Mutational analysis of a minibinder against a dinitrogenase iron-molybdenum cofactor protein

The target is a dinitrogenase iron-molybdenum cofactor protein, or possibly one domain of it, with the sequence: MMRKRIAIPTQGTAGLDDQVEEHFGRAKHYTLIDVEDGKIVKTEVLDVPYAEHDPGDLPNWLHSQAADAVLAWGMGPRAVEFFEGLGIEVVTGAAGPVRDVVAGYINGNLKTIEWVEPEGHGQGHGHHH

The starting design is a minibinder of 63 residues: SREEAIAMLEQEKAEAEAEYLELRKLYKNSGDDAARFGFKIYEANYFAYDYLLSKMIRELEAQ

Predicted complex (target, then binder):
């Protein structure tokens, strides 16, 4: 039985009833959701402990909270590298109500249906959009 | 009890974090190189400790 801890930057402290904070680096709160057997078994809201932080501070902090994945609207490639180096899965395109984002992640639907990666990557050779 | 063990670990996490944040405020950007270097070593150990506490709580919750 595998329990997975998902971290989501949120606009406030309402947990599953909150909204994703689209500005990853400016989020003041994270909602951590434990999912086991396709069900939410725990939610916890944490305050980001730093007034100012260096690029690795948030990934290190979320790792120290035992997060297995971070779900955010977007983040820069350096932040992705930090998270992946710590073994934390990064899912981009997360927006809107936290409850819906978690449900989509559990079912795998959010990644494949509701979000398209920005057009900028892959544009370096004769391929046109 | 399991509940009491979790509460004790959560209290320890909170106390360790409060101490870390105070030391970070004092030393992270200290002009004294030795103090700043000592803080970076302490910081790495703190994150490892906090991770251990988080994993212990997670293990207890899964029982």

All structures and effects on binding described here are computed predictions, not laboratory measurements.

The first variant changes the binder's R to Y at position 24, K to E at position 28 and R to S at position 58. Together these mutations are predicted to render the binder far less sticky toward the target. In the starting design, R24 on the first helix rests against target Y50, hydrogen-bonds to the backbone of target E52 and forms a salt bridge with target D57. K28, in the binder's loop, pairs with target D54, while R58 on its second helix bonds to the backbone of target R3 and A66 and pairs with target D68. The variant has no reliable bound pose. Losing positive charges that face acidic residues is a plausible cause, though no single mutation can be blamed. The starting design remains the incumbent, the best design so far.

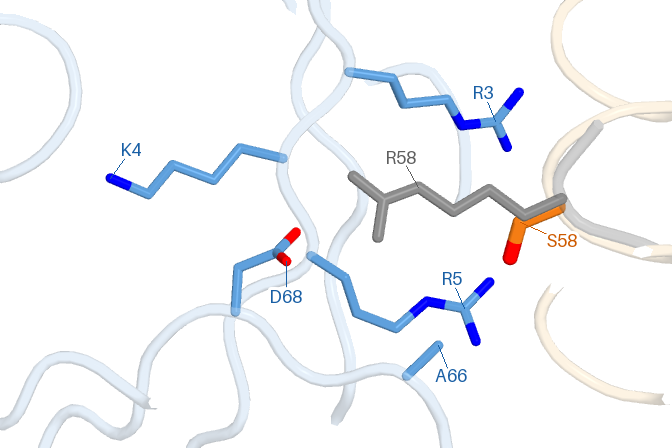
R to S at position 58, laid onto the incumbent's pose, with the old side chain in gray, the new one in orange and target R3, K4, R5, A66 and D68 in blue. In every panel, a dashed line is a polar contact in that particular model; only those that persist from model to model count as bonds in the text.

With R to Y at position 24 alone, the predicted interface is far worse than that of the incumbent. The binder cannot be placed with confidence. Tyrosine could in principle lie against target Y50, but it has no charge to offer target D57, which suggests that packing alone is insufficient here.

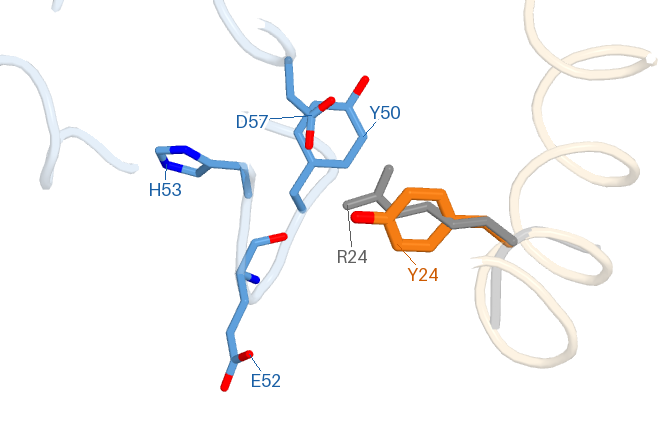
R to Y at position 24, overlaid on the incumbent's pose beside target Y50, E52, H53 and D57.

Changing R to E at position 58 is expected to weaken binding greatly. No dependable complex emerges. Glutamate cannot donate the hydrogen bonds that arginine makes to the target backbone, and it would probably turn the attraction to target D68 into repulsion.

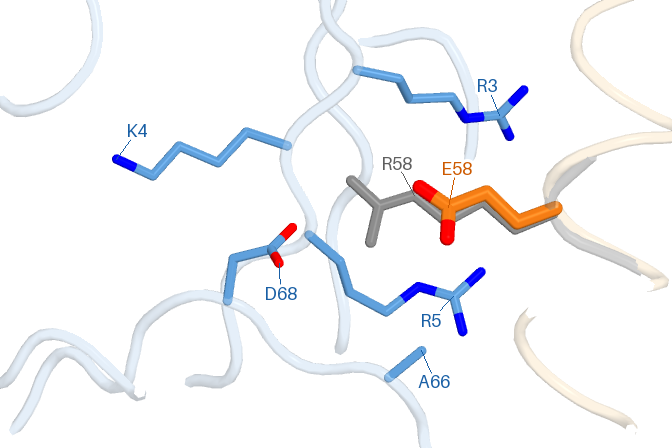
R to E at position 58, overlaid on the incumbent's pose near target R3, R5, A66 and D68.

Y to R at position 51 probably leaves the binder holding the target much more tightly, according to the prediction. The tyrosine, on the second helix, lies against target H63, S64 and A66. Arginine keeps the packing with target H63 and S64 and adds hydrogen bonds to both the side chain and backbone of H63, while its own backbone bonds to that of S64. A flexible hydrogen-bond donor seems to suit this polar end of a target helix. Elsewhere, binder Y20 now meets target Y50, binder R58 leans on target R3 and nears the like charge of target R5, and binder E61 loses its salt bridge to target R3. This variant becomes the incumbent.

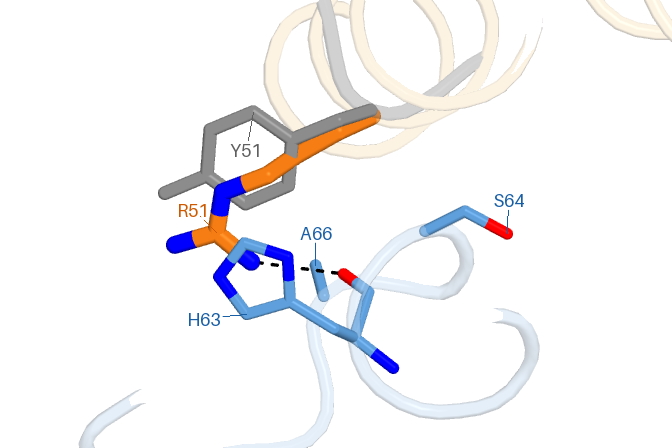
Y to R at position 51, with target H63, S64 and A66.

The next variant combines L to M at position 21, K to S at position 28 and E to D at position 61. As modelled, it is much less sticky toward the target. In the incumbent, L21 on the first helix touches target P49 and Y50, binder K28 pairs with target D54 and D57, and E61 on the second helix pairs with target K42. The variant's placement is too uncertain to show new contacts. Serine gives up a charge, aspartate shortens a reach and methionine reshapes a hydrophobic contact, so any of them could contribute.

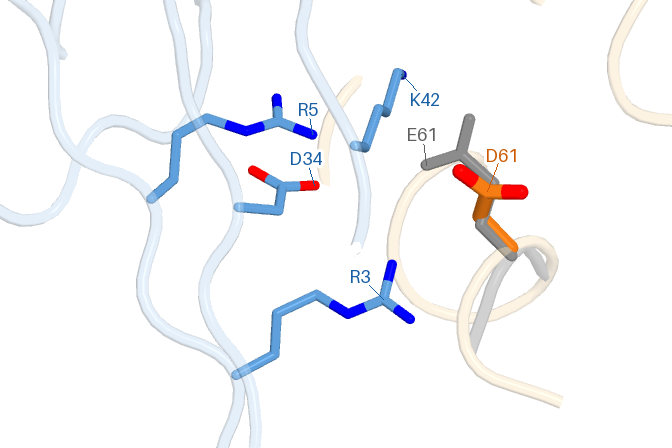
E to D at position 61, set on the incumbent's pose among target R3, R5, D34 and K42.

For F to W at position 47, the computed interface falls far below the incumbent's. The phenylalanine, on the second helix, sits against target N60, and tryptophan keeps this contact while also reaching target S64. However, binder K13 loses its hydrogen bond to target Q65, and binder Y20 parts from target Y50. At target R3, binder R58 trades packing for a backbone hydrogen bond and binder E61 regains its salt bridge. In this background, the larger ring may shift how the binder sits, at the expense of the first helix.

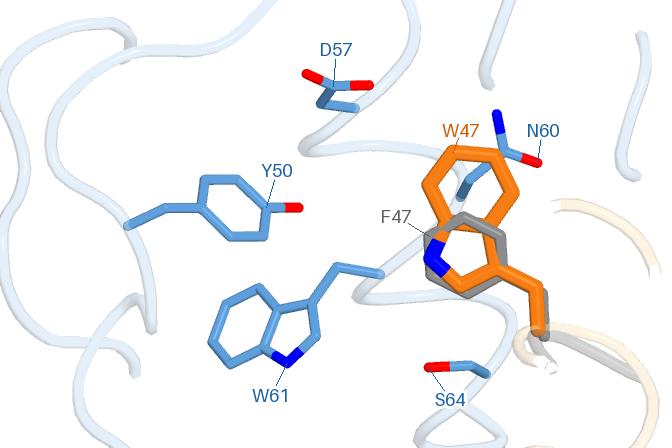
F to W at position 47, with target Y50, D57, N60, W61 and S64.

Making Y to K at position 20, R to L at position 58 and E to G at position 61 together is expected to weaken binding severely. The variant finds no convincing pose. It removes the first-helix ring that meets target Y50, along with the charged partners of target D68 and K42, and glycine may also loosen the end of the second helix. These effects cannot be separated here.

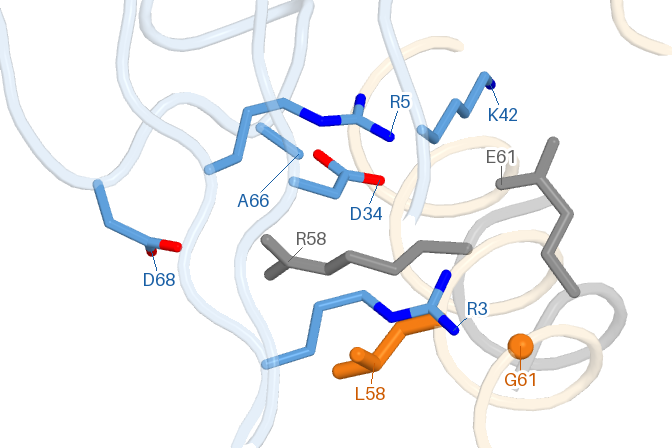
R to L at position 58 and E to G at position 61, laid onto the incumbent's pose with target R3, R5, D34, K42, A66 and D68.

On its own, Y to R at position 20 is predicted to leave the binder attached far less tightly. The tyrosine packs against target Y50, whereas the arginine variant cannot be positioned reliably. An aromatic ring appears to be a better neighbour for that target tyrosine than a charged, flexible chain.

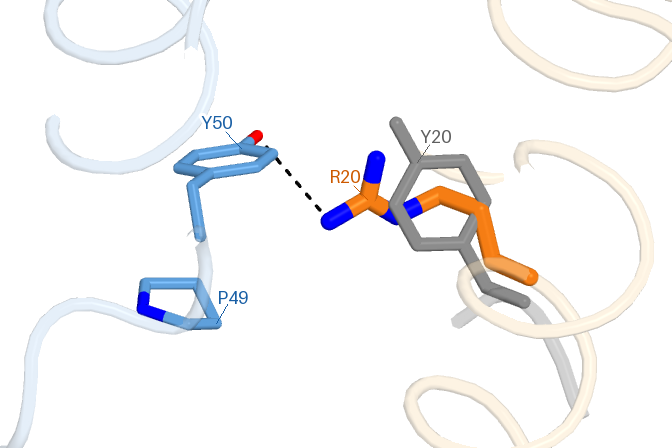
Y to R at position 20, with target P49 and Y50.

R to L at position 58, also tested alone, renders the modelled binder far less sticky. In this incumbent the arginine lies against target R3, bonds to the backbone of target A66 and pairs with target D68. Leucine can make neither polar interaction, which may explain why no trustworthy complex is found in this background.

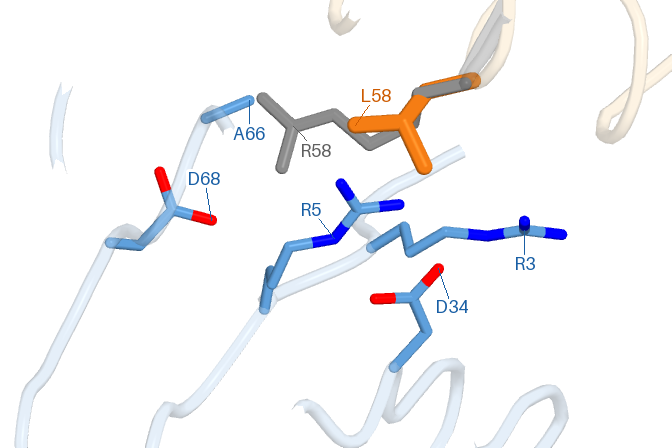
R to L at position 58, superimposed on the incumbent's pose near target R3, R5, D34, A66 and D68.

With R to S at position 24, the interface is predicted to be much poorer than the incumbent's. The bound arrangement is again uncertain. Serine is uncharged and probably too short to span target Y50, E52 and D57 as arginine does. Both a large and a small neutral residue have now fared badly at this site.

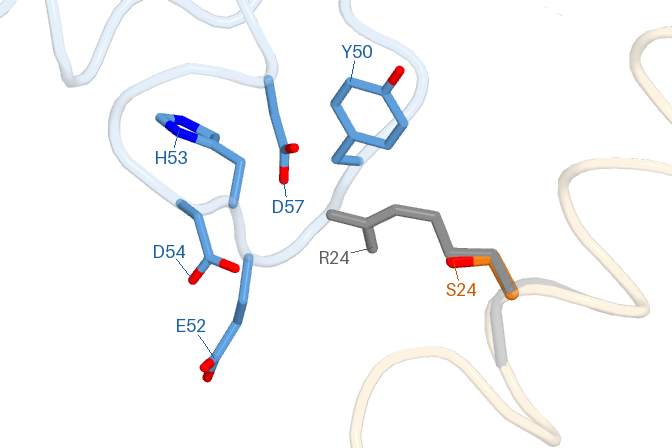
R to S at position 24, set on the incumbent's pose with target Y50, E52, H53, D54 and D57.

E to Q at position 43 is expected to weaken binding substantially. The glutamate, on the second helix, lies close to the like charge of target D57, and glutamine removes that apparent repulsion while only grazing the aspartate. Binder E61 regains its salt bridge to target R3, but binder K13, K28 and R58 lose contacts with target Q65, D57 and R3, respectively. The local contact does not explain the result, and the glutamate may act indirectly by positioning nearby side chains.

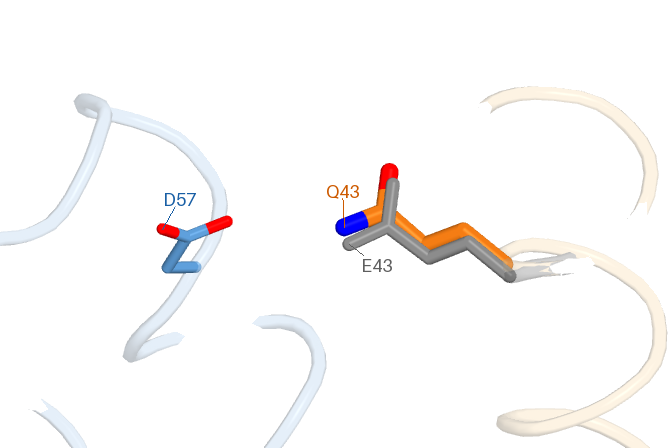
E to Q at position 43, with target D57.

Together, E to Q at position 17, F to W at position 47 and S to T at position 54 are predicted to leave the binder gripping the target more tightly. The mutated sites keep their partners. Position 17, on the first helix, still only brushes target P49 and W61, and position 47 still rests on target N60. Position 54, on the second helix, still bonds to the backbone of target S64 and lies against target Q65. The visible change is at binder R58, which leaves target R3, A66 and D68 to lie along target R5 and pair with target D34. These contacts do not clearly explain the gain, but since W47 alone is unfavorable, its effect is apparently offset or altered by its companions. All three mutations pass into the new incumbent.

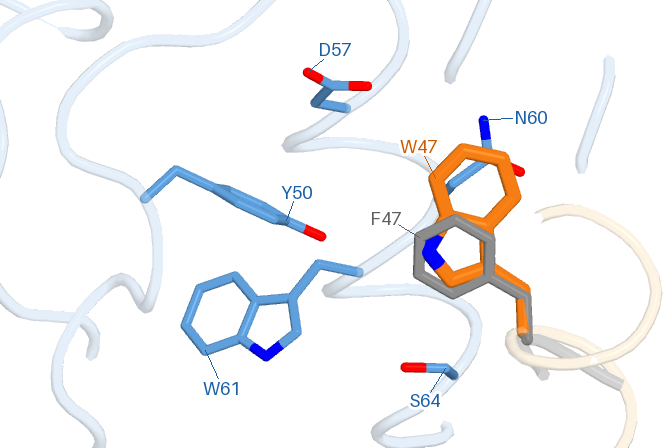
F to W at position 47, shown among target Y50, D57, N60, W61 and S64.

A variant with R to K at position 24, R to D at position 51 and R to K at position 58 is computed to be far less sticky toward the target. It yields no credible pose. The lysines preserve the charges facing target D57 and D34 but lack arginine's broad hydrogen-bonding group, and aspartate is short and cannot act as a donor toward target H63. Any of these losses could be responsible.

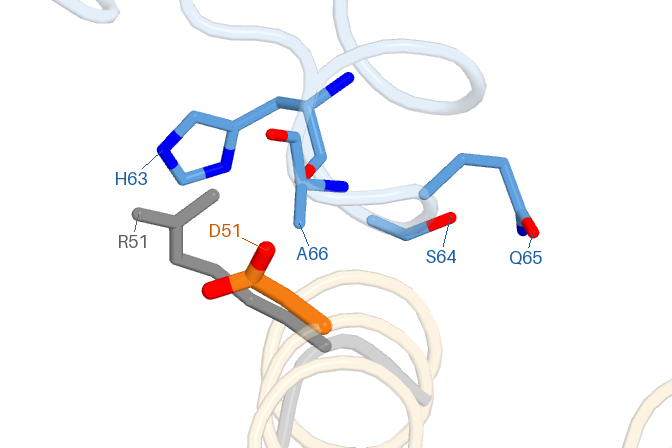
R to D at position 51, overlaid on the incumbent's pose with target H63, S64, Q65 and A66.

For K to R at position 55, the modelled interface is likely worse than that of the incumbent. Neither side chain at this second-helix site keeps a steady contact with the target, so the contacts offer no explanation.

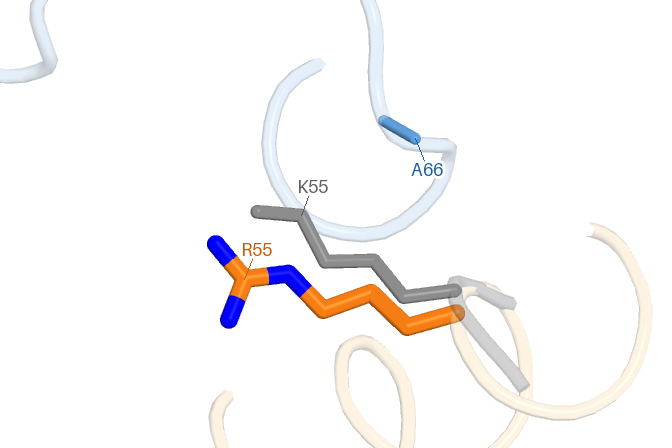
K to R at position 55, with target A66.

R to L at position 58, now made in the incumbent carrying Q17, W47 and T54, is expected to improve binding. Here the arginine pairs with target D34 but also presses against the positively charged target R5. Leucine gives up the salt bridge and keeps the packing on R5, presumably without the repulsion. The same mutation is strongly unfavorable in the earlier background, where arginine still engages target A66 and D68, so its value seems to depend on what the arginine is already doing. This variant becomes the incumbent.

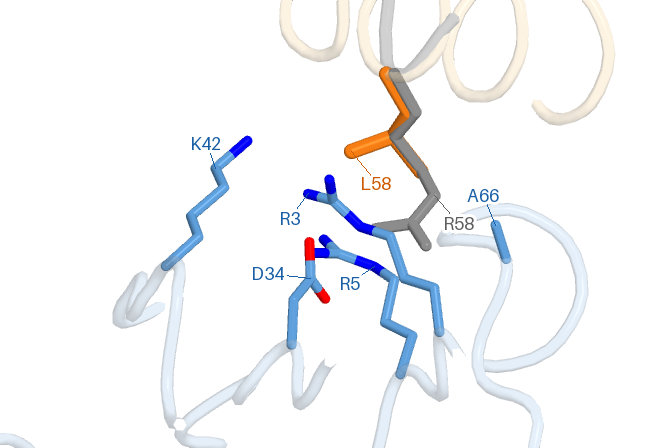
R to L at position 58, with target R3, R5, D34, K42 and A66.

Y to E at position 20 probably leaves the binder far more loosely bound, as modelled. The incumbent's tyrosine both packs against and hydrogen-bonds to target Y50, while the glutamate variant has no well-defined placement. Since either charge fares badly here, loss of the ring is the likeliest common cause.

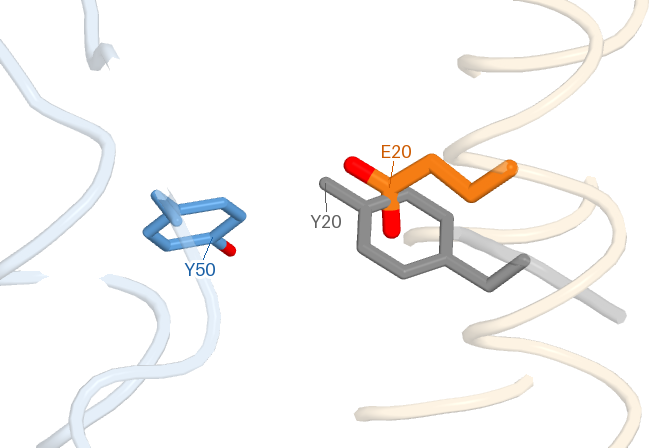
Y to E at position 20, laid onto the incumbent's pose beside target Y50.

The best design overall carries E to Q at position 17, F to W at position 47, Y to R at position 51, S to T at position 54 and R to L at position 58. Its complex is modelled with confidence, and it is predicted to bind far better than the starting design. Its sequence is: SREEAIAMLEQEKAEAQAEYLELRKLYKNSGDDAARFGFKIYEANYWAYDRLLTKMILELEAQ

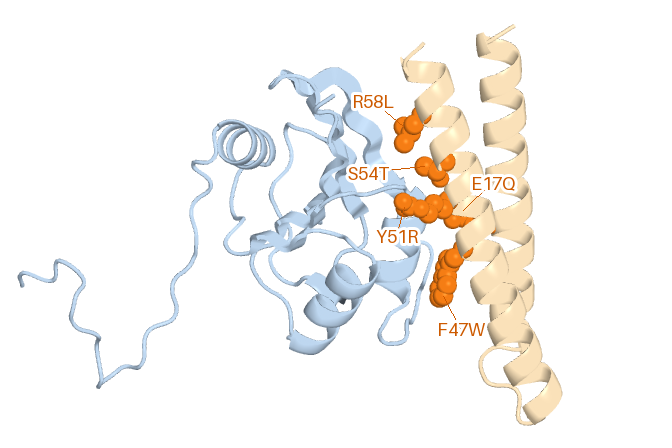
The whole final complex, with the target in pale blue, the binder in pale orange and the side chains that differ from the start as orange spheres.

On the binder's first helix and loop, the predictions favor tyrosine at position 20 against target Y50, and arginine at position 24 reaching target Y50, E52 and D57. The best design also keeps binder L21 against target P49 and Y50, binder K28 beside target D54 and binder K13 bonded to target Q65, although none of these is tested alone. On the second helix, the clearest gain comes from arginine at position 51, a long hydrogen-bond donor for target H63. Binder D50 and T54 supply polar contacts to target S64 and Q65, and binder E61 pairs with target K42.

Two preferences are conditional. Tryptophan at binder position 47 appears in a favored design only alongside Q17 and T54, and leucine at position 58 is favored only in that same background, where the site packs against target R5. The predictions argue against charged residues at binder position 20, tyrosine or serine at 24, glutamine at 43, arginine at 55 and, in the starting background, glutamate at 58.